The target is an Arm DNA-binding domain-containing protein from Enterobacterales, and the sequence shown may be just one domain of it. Its site takes in the N-terminal tail and first helix, a nearby strand, and a later loop and helix.

Target sequence: MKLNARQVETAKPKDKPYKLADGGGMYLEVFPNGTKSWRMKYRIAGKEKRVVFGVYPTITLADARSKRDDAKKLLVNGVDPSAFKGNDSNL

The starting binder is an antibody Fv: VH: QVQLQQWGAGLLKPSETLSLTCAVYGGSSSRYVLSWIRQPPGKGLEWIGEIDYSGSTDYNPSLKSRVTISVDTSKNQFSLKLSSVTAADTAVYYCARLELGGPRFEEINWGQGTLVTVSS VL: DVVMTQSPLSLPVTPGEPASISCRSSQSLEEYQPPAILDWYLQKPGQSPQLLIYLVDNRASGVPDRFSGSGSGTDFTLKISRVEAEDVGVYYCMQDYHGQETFGQGTKVEIK

Predicted structure:
């Protein structure tokens, strides 16, 4: 199910971390301290892995979707998105 | 205080493109949602679509093929285009701005409304 | 496709009496991930709509405490504990699911 900006902003912390899916394996994880972290669950070489895209609101919903799409392009080419910590504009 | 003022042509012929502009004065937060809503005379409210501060858009599925919402951040303005109008598109059109961050969280401000009449 | 159905569509009231407006969604708003947002608006005669209640039960700034919202799942209610003459107008519920906002048909509240 697709998120919108209001849903991302209004998500309140609970006593345990929880996840709000945006599709394509990407989700917002909301932590008890109020941190909202963009993450993507994916598979590569038969293994399930996760990558962190950053923290809302510094990384917006639109930014996170762009990072998801870039990660999917890497996966199509057999490249692990988590191997690229930080910014790599050559890809 | 946030204020919205809207303008555009109020009388159209069938098949023309409806074009309305809304200016935002006095806001404030860098996080917001800008929306268009319409109301046929004597009837209820219908959401047309929205654009958020990051540029992401969502449209009413029944209108999506004909709707474009865009923003000009340098002028603090956003616009609605609705193509291929018919008499069914006759309505009062409203712009609205929802505050997402800051002390005015969930505050929403509406434009004054613009009656658009599509001739038969 | 979430359809919001309001009841009643017309509500004549006497000042000082309570009023209650029902809003039912065609799908449970709590079954979604994330949960859908449910708001109430008032449109006074000749005015643009104004927000009364957001996120089911939160009063918007400046809204008197005689207004309250409640509900869950498919059933939501707006209550006015004591109606005043200034409360006349059309009340709308609205859901915000996945950026697809849907309004109820409206409930016209007017003085008898």
């Amino acid at each position: 199910m697709k998120l919108n900006a209001r849903q991302v902003e209004t998500a309140k912390p609970k006593d345990k971390p929880y996840k709000l899916a945006d599709g394509g394996g990407m989700y917002l994880e909301v932590f008890p301290n109020g941190t909202k972290s963009w993450r993507m669950k994916y598979r590569i070489a038969g293994k399930e892995k996760r990558v962190v895209f950053g923290v809302y609101p510094t990384i917006t919903l639109a930014d996170a979707r762009s990072k998801r799409d870039d990660a999917k392009k890497l996966l199509v080419n057999g490249v692990d998105p988590s191997a690229f910590k930080g910014n790599d504009s050559n890809l | 205080q946030v204020q919205l003022q809207q303008w555009g042509a109020g009388l159209l012929k069938p098949s023309e493109t409806l074009s309305l502009t809304c200016a935002v004065y006095g806001g404030s937060s860098s996080r917001y949602v800008l929306s268009w809503i319409r109301q046929p005379p004597g009837k209820g409210l219908e959401w047309i679509g929205e654009i958020d501060y990051s540029g992401s858009t969502d449209y009413n599925p029944s209108l999506k093929s004909r709707v474009t919402i865009s923003v000009d951040t340098s002028k603090n303005q956003f616009s609605l285009k609705l193509s291929s109008v018919t008499a069914a598109d006759t309505a009062v059109y409203y712009c609205a701005r929802l505050e997402l961050g800051g002390p005015r969280f969930e505050e929403i401000n509406w434009g004054q409304g613009t009656l658009v009449t599509v001739s038969s | 496709d979430v359809v919001m159905t309001q009841s009643p569509l017309s509500l004549p009231v006497t000042p000082g009496e309570p009023a209650s407006i029902s809003c039912r969604s065609s799908q449970s708003l709590e079954e979604y991930q994330p949960p859908a947002i449910l708001d109430w608006y008032l449109q006074k005669p000749g005015q643009s709509p104004q927000l009364l209640i957001y996120l089911v039960d939160n009063r918007a700034s400046g809204v008197p405490d005689r207004f309250s919202g409640s509900g869950s799942g498919t059933d939501f209610t707006l209550k006015i504990s004591r109606v005043e003459a200034e409360d006349v107008g059309v009340y709308y519920c609205m859901q915000d699911y996945h950026g697809q906002e849907t309004f109820g048909q409206g409930t016209k509240v007017e003085i008898k």

Numbering runs sequentially along each chain. Binder residues carry VH or VL, and all others belong to the target. Every structure and effect here is a computed prediction, plausible but untested by experiment.

Does VH Asp52Val + VH Leu98Thr leave binding intact?

Prediction: No, it impairs binding severely. In the starting design, VH Asp52 in CDR-H2 rests on Ala5 and VH Leu98 in CDR-H3 on Arg6, both in the first helix. The variant cannot be placed reliably on the target. Its β-branched side chains may fit poorly, but their effects cannot be separated, and the starting design stays.

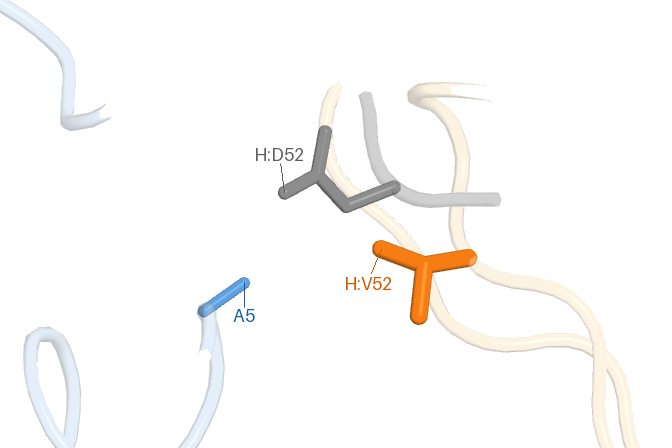
VH Asp52Val beside Ala5, with the old side chain gray, the new one orange and target residues blue. These views use one predicted model apiece and draw its polar contacts as dashes; the discussion ignores those that don't recur across predictions.

Is VH Asp58Ser + VL Ile37Leu favourable or unfavourable for binding?

Prediction: Favourable. VH Ser58 gives up a salt bridge to Lys2, and VL Leu37 in CDR-L1 keeps Gln7 but leaves Arg6. Nearby, VL Gln33 gains hydrogen bonds to Thr10 and the Gln7 backbone, while VL Tyr32 and VL Pro34 shed some packing. A resettled CDR-L1 may outweigh the lost charge pair. This becomes the best design so far.

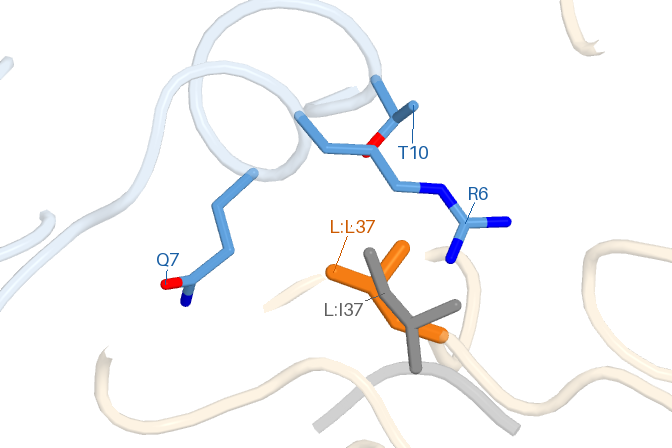
VL Ile37Leu with Arg6, Gln7 and Thr10.

If the VH Gly101Met + VL Asp96Asn variant were made, would it lose grip on the target?

Prediction: No, its grip stays about the same. VH Met101 only grazes Glu9, as the glycine does. In CDR-L3, VL Asn96 trades a salt bridge with Arg6 for a hydrogen bond and holds Asn4 through its backbone alone. A neutral partner may suffice because other acidic residues lie near Arg6. Neither edit is kept.

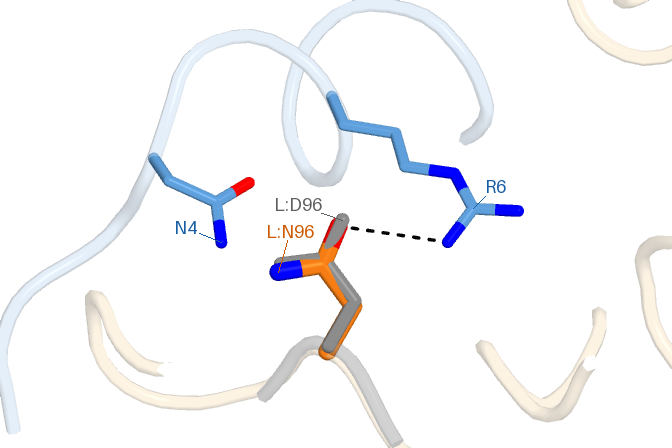
VL Asp96Asn with Asn4 and Arg6.

True or false: relative to the best design so far, VH Tyr53Phe + VH Leu100Glu would favour binding.

Prediction: False; it would strongly disfavour binding. VH Tyr53 hydrogen-bonds to Tyr56 and leans on Thr60, while VH Leu100 covers Ala5, Arg6 and Glu9. No dependable pose emerges for the variant, which is dropped. Phenylalanine lacks the hydroxyl, and glutamate brings negative charge close to Glu9, so either could be responsible.

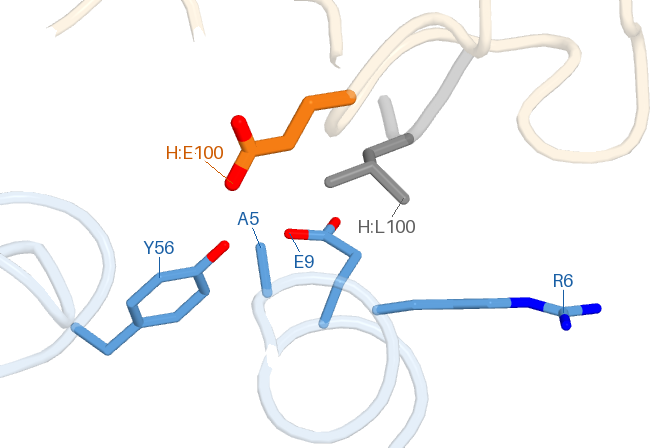
VH Leu100Glu, laid onto the earlier design's pose, with Ala5, Arg6, Glu9 and Tyr56.

What is the verdict on VH Leu100Lys + VL Tyr32Ile: tighter, looser or the same binding?

Prediction: Much looser. Again the binding arrangement is uncertain, and the edits are discarded. VL Tyr32 only skims Tyr18 and Leu20 beforehand, so suspicion falls on losing VH Leu100. With both charges faring badly there, the patch across Ala5, Arg6 and Glu9 probably prefers a hydrophobic cover.

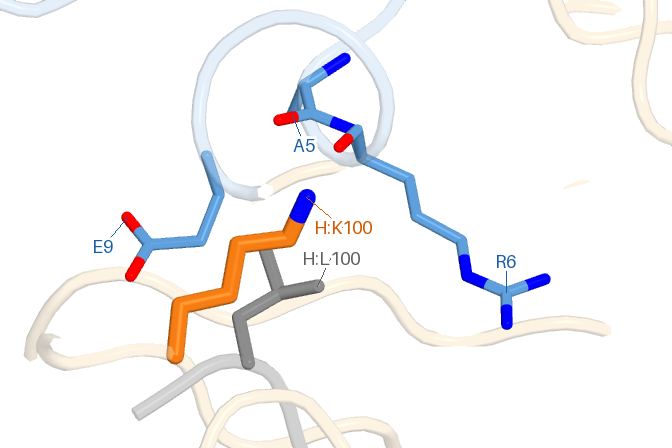
VH Leu100Lys with Ala5, Arg6 and Glu9.

Should we worry that VH Leu98Phe + VL Gln33Asn + VL Pro35Thr might wreck binding?

Prediction: Yes, binding worsens greatly. VH Phe98 still meets Arg6, but the shorter VL Asn33 loses glutamine's hydrogen bonds to Gln7 and Thr10. VL Thr35 slips away from Lys12, and the backbone bond between VL Pro34 and Lys12 goes too. CDR-L1 seems to loosen, though the phenylalanine may also contribute. The variant is set aside.

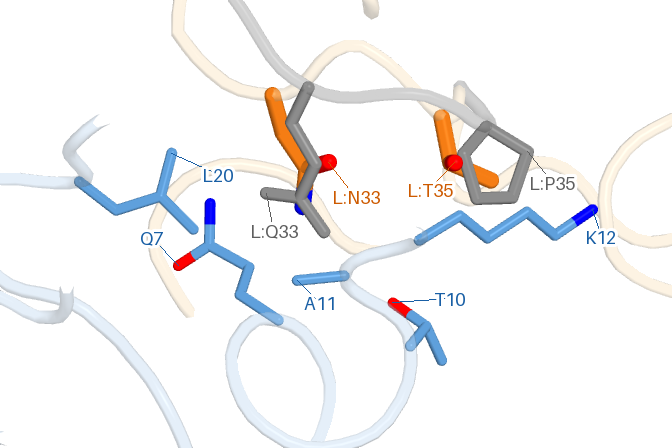
VL Gln33Asn + VL Pro35Thr with Gln7, Thr10, Ala11, Lys12 and Leu20.

Does binding survive VH Ser56Ile + VL Gln33Gly?

Prediction: Yes, and it improves. In CDR-H2, VH Ile56 replaces a hydrogen bond to Arg65 with packing against Leu61, Ala62 and Arg65, a helix surface with plenty of nonpolar carbon. VL Gly33 surrenders the glutamine's bonds, but VL Pro35 settles onto Thr10 and Ala11, and VL Tyr32 regains Met1. Either the hydrophobic contact or a freer loop could explain the gain. This is now the best design so far.

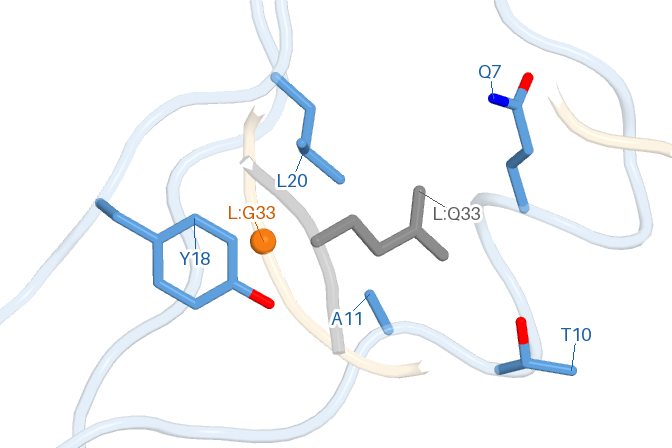
VL Gln33Gly with Gln7, Thr10, Ala11, Tyr18 and Leu20.

Would you call VH Leu98Phe + VL Gly33Asn favourable or unfavourable?

Prediction: Unfavourable. VH Phe98 stays against Arg6, and VL Asn33 merely brushes Thr10, Ala11 and Leu20. Meanwhile VL Pro34 stops packing on Lys12, and VL Pro35 on Thr10 and Ala11. Asparagine may sit awkwardly beside these prolines, but phenylalanine is again a suspect. Neither is retained.

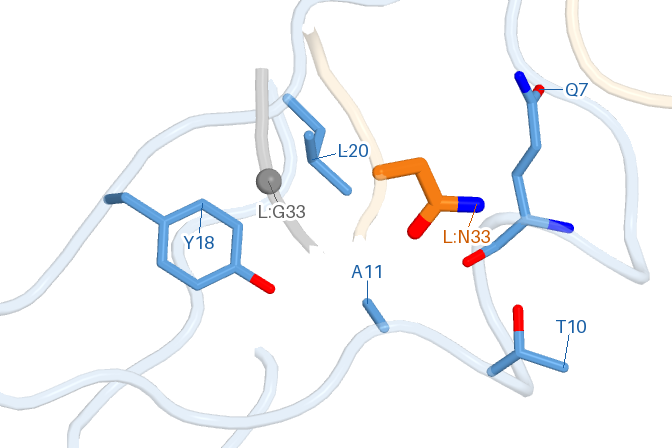
VL Gly33Asn with Gln7, Thr10, Ala11, Tyr18 and Leu20.

Would a VH Glu106Trp + VL Asp96Ser variant lose its grip?

Prediction: No, its grip is essentially unchanged. Both edited residues forfeit salt bridges to Arg6, as does VL Asp39. However, VH Glu50 forms a new one, VH Trp106 lies against Arg6 and Thr10, and VL Ser96 keeps the backbone bond to Asn4. Arg6 apparently accepts a different acidic partner with added packing. The best design so far stands.

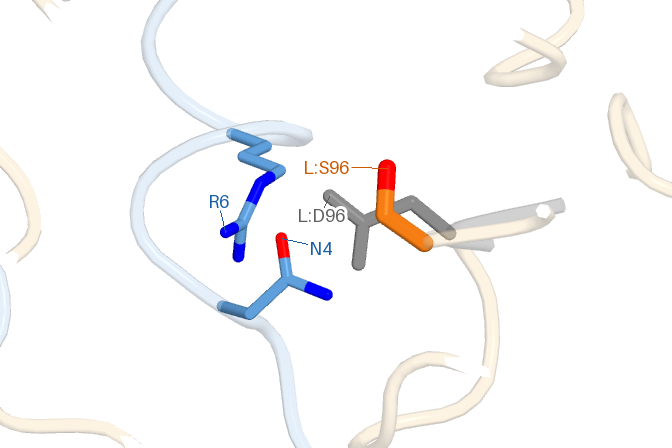
VL Asp96Ser with Asn4 and Arg6.

True or false: VH Asp52Tyr + VL Leu37Trp + VL Asp96Leu would favour binding over the best design so far.

Prediction: False; it would disfavour binding heavily. The original residues contact Ala5, Gln7, and Asn4 with Arg6, respectively, whereas the variant finds no convincing position. Large rings may crowd the helix, and leucine offers Arg6 no polar group. The cause stays unresolved, and nothing carries forward.

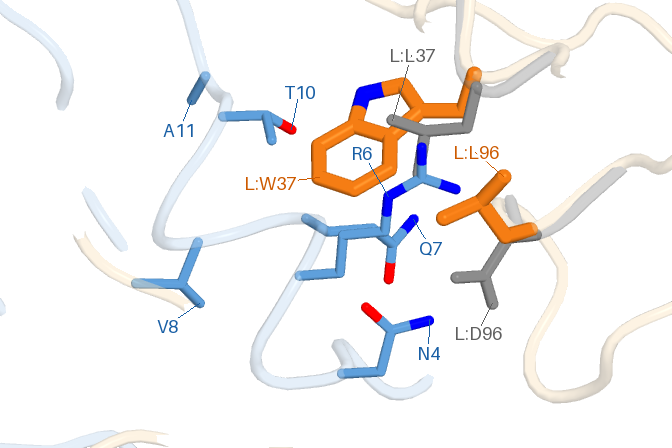
VL Leu37Trp + VL Asp96Leu, laid onto the earlier design's pose, with Asn4, Arg6, Gln7 and Thr10.

Tighter, looser or the same: what does VL Gly33Asn + VL Pro34Arg + VL Pro35Thr do to binding?

Prediction: Tighter. CDR-L1 leaves Lys12 and Lys14 and takes a new hold on the strand. VL Asn33 rests on Tyr18 and hydrogen-bonds to the Lys19 backbone. VL Arg34 lies along Leu3 and Gln7 and bonds to the Ala21 backbone, while the backbone of VL Thr35 bonds to Gln7.

Asparagine and threonine both appeared in weaker variants, so context seems to matter: removing both prolines may let the loop reach the strand's exposed backbone. All three edits enter the best design so far.

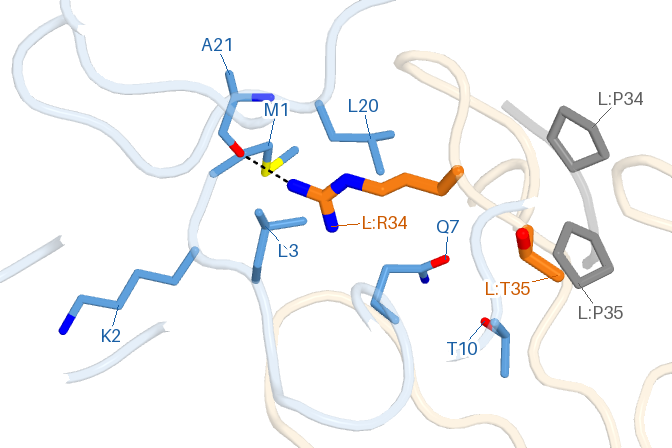
VL Pro34Arg + VL Pro35Thr, with the old binder laid onto the new pose, near Leu3, Gln7, Thr10, Leu20 and Ala21.

Is there reason to fear for binding with VH Glu106Leu + VL Arg34Leu?

Prediction: Yes, binding weakens. VL Leu34 cannot hydrogen-bond to Ala21 through its side chain and hardly reaches Leu3 or Gln7. VH Leu106 touches Thr10 instead of pairing with Arg6, and VL Asp96 loses its salt bridge as well. Unlike in the tryptophan variant, no replacement bridge appears, which may matter. The edits are left behind.

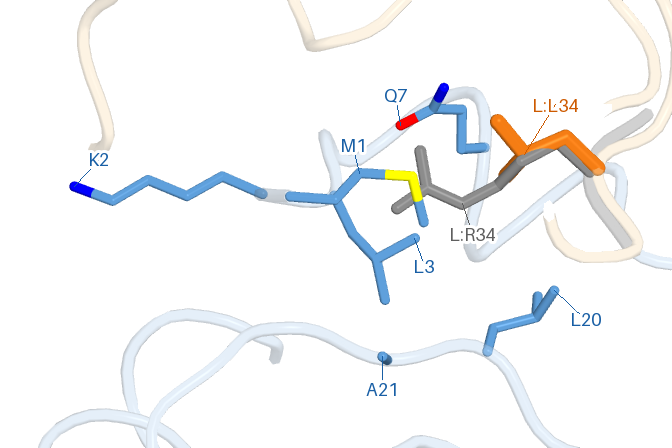
VL Arg34Leu with Leu3, Gln7, Leu20 and Ala21.

Does VH Leu98Phe + VL Glu31Ile leave binding intact?

Prediction: No, it impairs binding drastically. The variant has no trustworthy placement and is dropped. VL Glu31 has no lasting target contact to lose, which points toward crowding by VH Phe98 beside Arg6. Yet earlier variants with that phenylalanine still dock, so contacts do not explain the size of the drop.

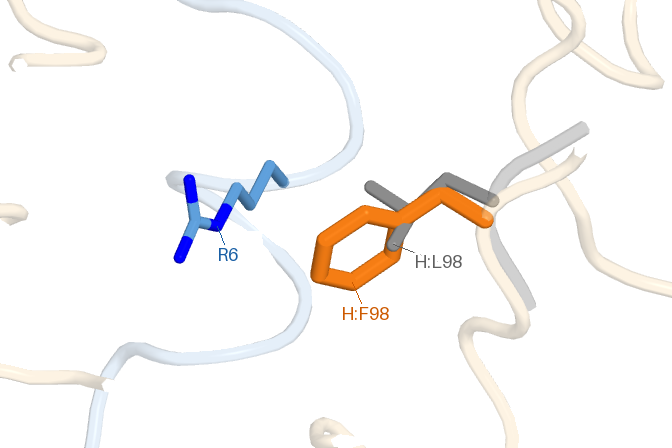
VH Leu98Phe beside Arg6.

Is VH Tyr53His + VH Leu98Phe favourable or unfavourable?

Prediction: Unfavourable. The smaller VH His53 loses the hydrogen bond to Tyr56 and only grazes Thr60. VH Phe98 scarcely meets Arg6, and the VL Asp96 salt bridge disappears. Tyrosine's reach and leucine's fit may both count, and both stay in place.

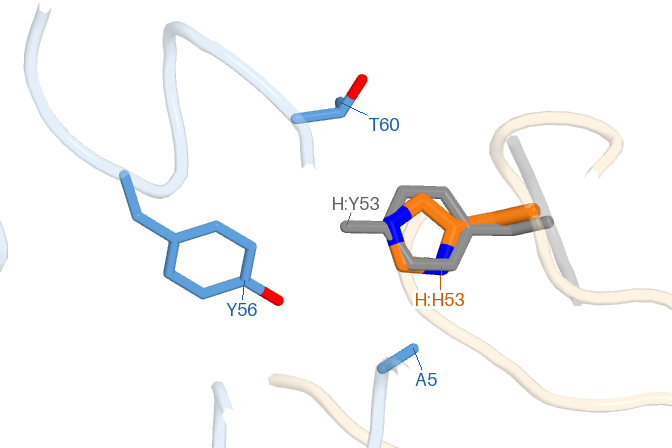
VH Tyr53His with Ala5, Tyr56 and Thr60.

If VH Leu98Phe + VH Glu106Pro were made, would the antibody lose grip?

Prediction: Yes, its grip loosens. VH Pro106 makes no stable contact where glutamate pairs with Arg6. VH Phe98 again only skims that arginine, and VL Asp96 again lets go of it. The repetition suggests that the ring disturbs Arg6's surroundings here. The variant is not kept.

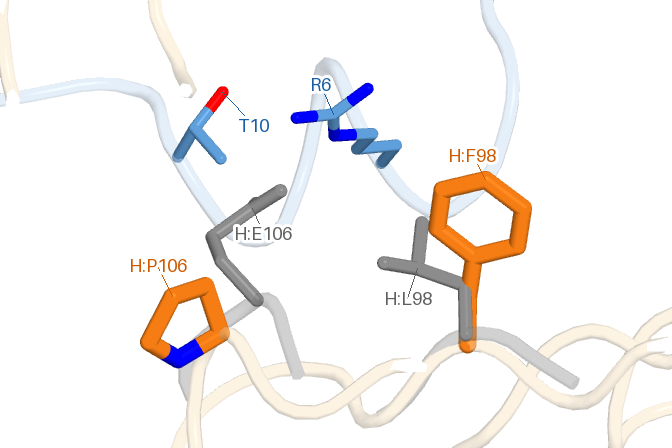
VH Leu98Phe + VH Glu106Pro with Arg6 and Thr10.

True or false: against the best design so far, VH Asp52Gly + VL Tyr32Phe + VL Arg34Tyr would favour binding.

Prediction: False; it would disfavour binding sharply. VL Phe32 keeps Met1, and VL Tyr34 preserves arginine's contacts, including the bond to Ala21. But VH Gly52 abandons Ala5, and VL Asn33 and VL Thr35 lose their bonds to Lys19 and Gln7. Every variant replacing VH Asp52 fares very badly, hinting at a role beyond its modest contact. These edits are discarded.

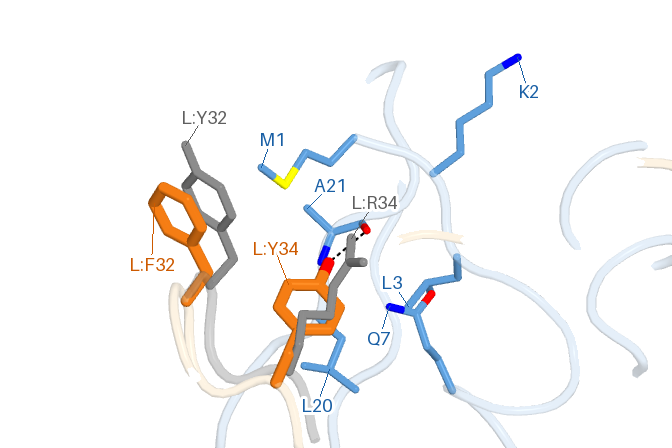
VL Arg34Tyr + VL Tyr32Phe with Met1, Leu3, Gln7, Leu20 and Ala21.

What is your verdict on VH Leu98Ala + VL Leu55Met: tighter, looser or the same?

Prediction: Looser. In CDR-L2, VL Met55 contacts Thr10 just as leucine does, while VH Ala98 falls short of Arg6. That gap is the likelier cause, suggesting that a side chain here can be too small as well as too bulky. Both leucines remain.

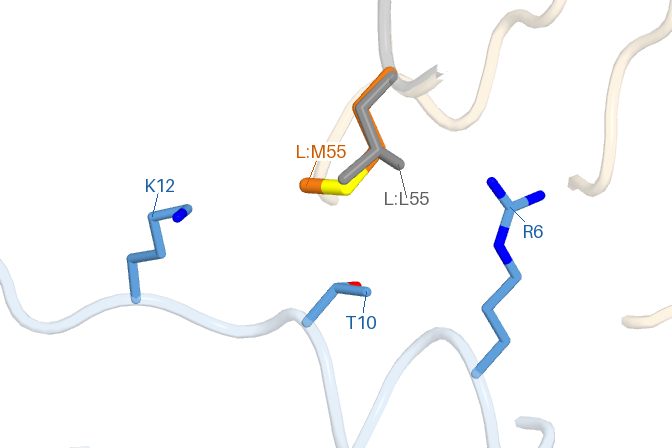
VL Leu55Met with Arg6, Thr10 and Lys12.

Should we worry about binding with VH Ser58Asn + VL Glu31Ile + VL His98Phe?

Prediction: Yes, binding worsens. VH Asn58 adds only a faint touch on Asn4, VL Ile31 stays clear of the target like the glutamate, and VL Phe98 rests on Met1 as histidine does. These contacts do not account for the decline, and the edits are not adopted.

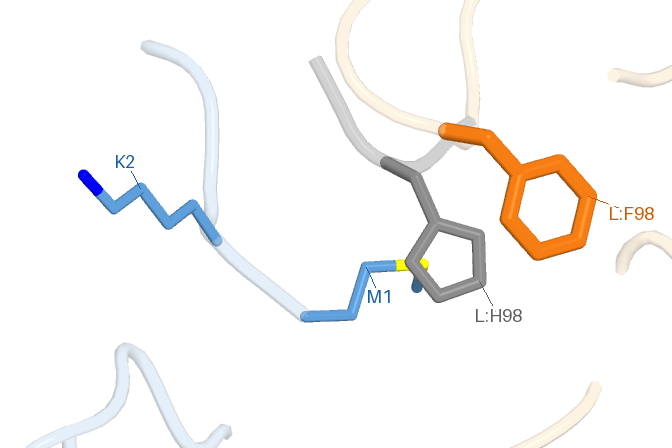
VL His98Phe with Met1 and Lys2.

The best design overall differs from the start by VH Ser56Ile + VH Asp58Ser + VL Gln33Asn + VL Pro34Arg + VL Pro35Thr + VL Ile37Leu. It is predicted to bind far better, with a confidently modelled interface.

Final sequence: VH: QVQLQQWGAGLLKPSETLSLTCAVYGGSSSRYVLSWIRQPPGKGLEWIGEIDYSGITSYNPSLKSRVTISVDTSKNQFSLKLSSVTAADTAVYYCARLELGGPRFEEINWGQGTLVTVSS VL: DVVMTQSPLSLPVTPGEPASISCRSSQSLEEYNRTALLDWYLQKPGQSPQLLIYLVDNRASGVPDRFSGSGSGTDFTLKISRVEAEDVGVYYCMQDYHGQETFGQGTKVEIK

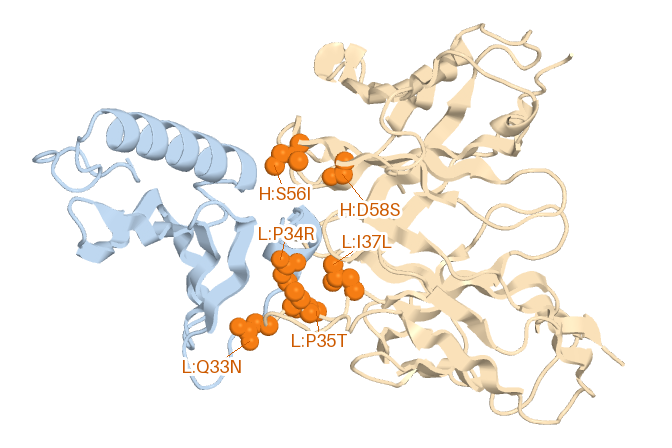
The whole final complex, with the target pale blue, the binder pale orange and side chains that differ from the start as orange spheres.

What, then, does this target want? Since every variant combines edits, each preference is an inference. The predictions favour a close fit around the first helix, with leucines at VH 98 and VH 100 and aspartate at VH 52. Arg6 suits acidic partners, here VH Glu106, VL Asp39 and VL Asp96, though some can be exchanged when other contacts compensate.

On one flank, the predictions favour VH Tyr53 reaching Tyr56 and a hydrophobic VH Ile56 against Leu61 and Ala62. On the other, they favour VL Asn33, VL Arg34 and VL Thr35 together, hydrogen-bonding to the strand backbone and Gln7, with VL Leu37 against the helix. The Lys2 salt bridge appears dispensable.

They argue against charge at VH 100, a larger or smaller residue at VH 98, replacing VH Asp52 or VH Tyr53, and stripping Arg6 or the strand of polar partners without supplying new ones.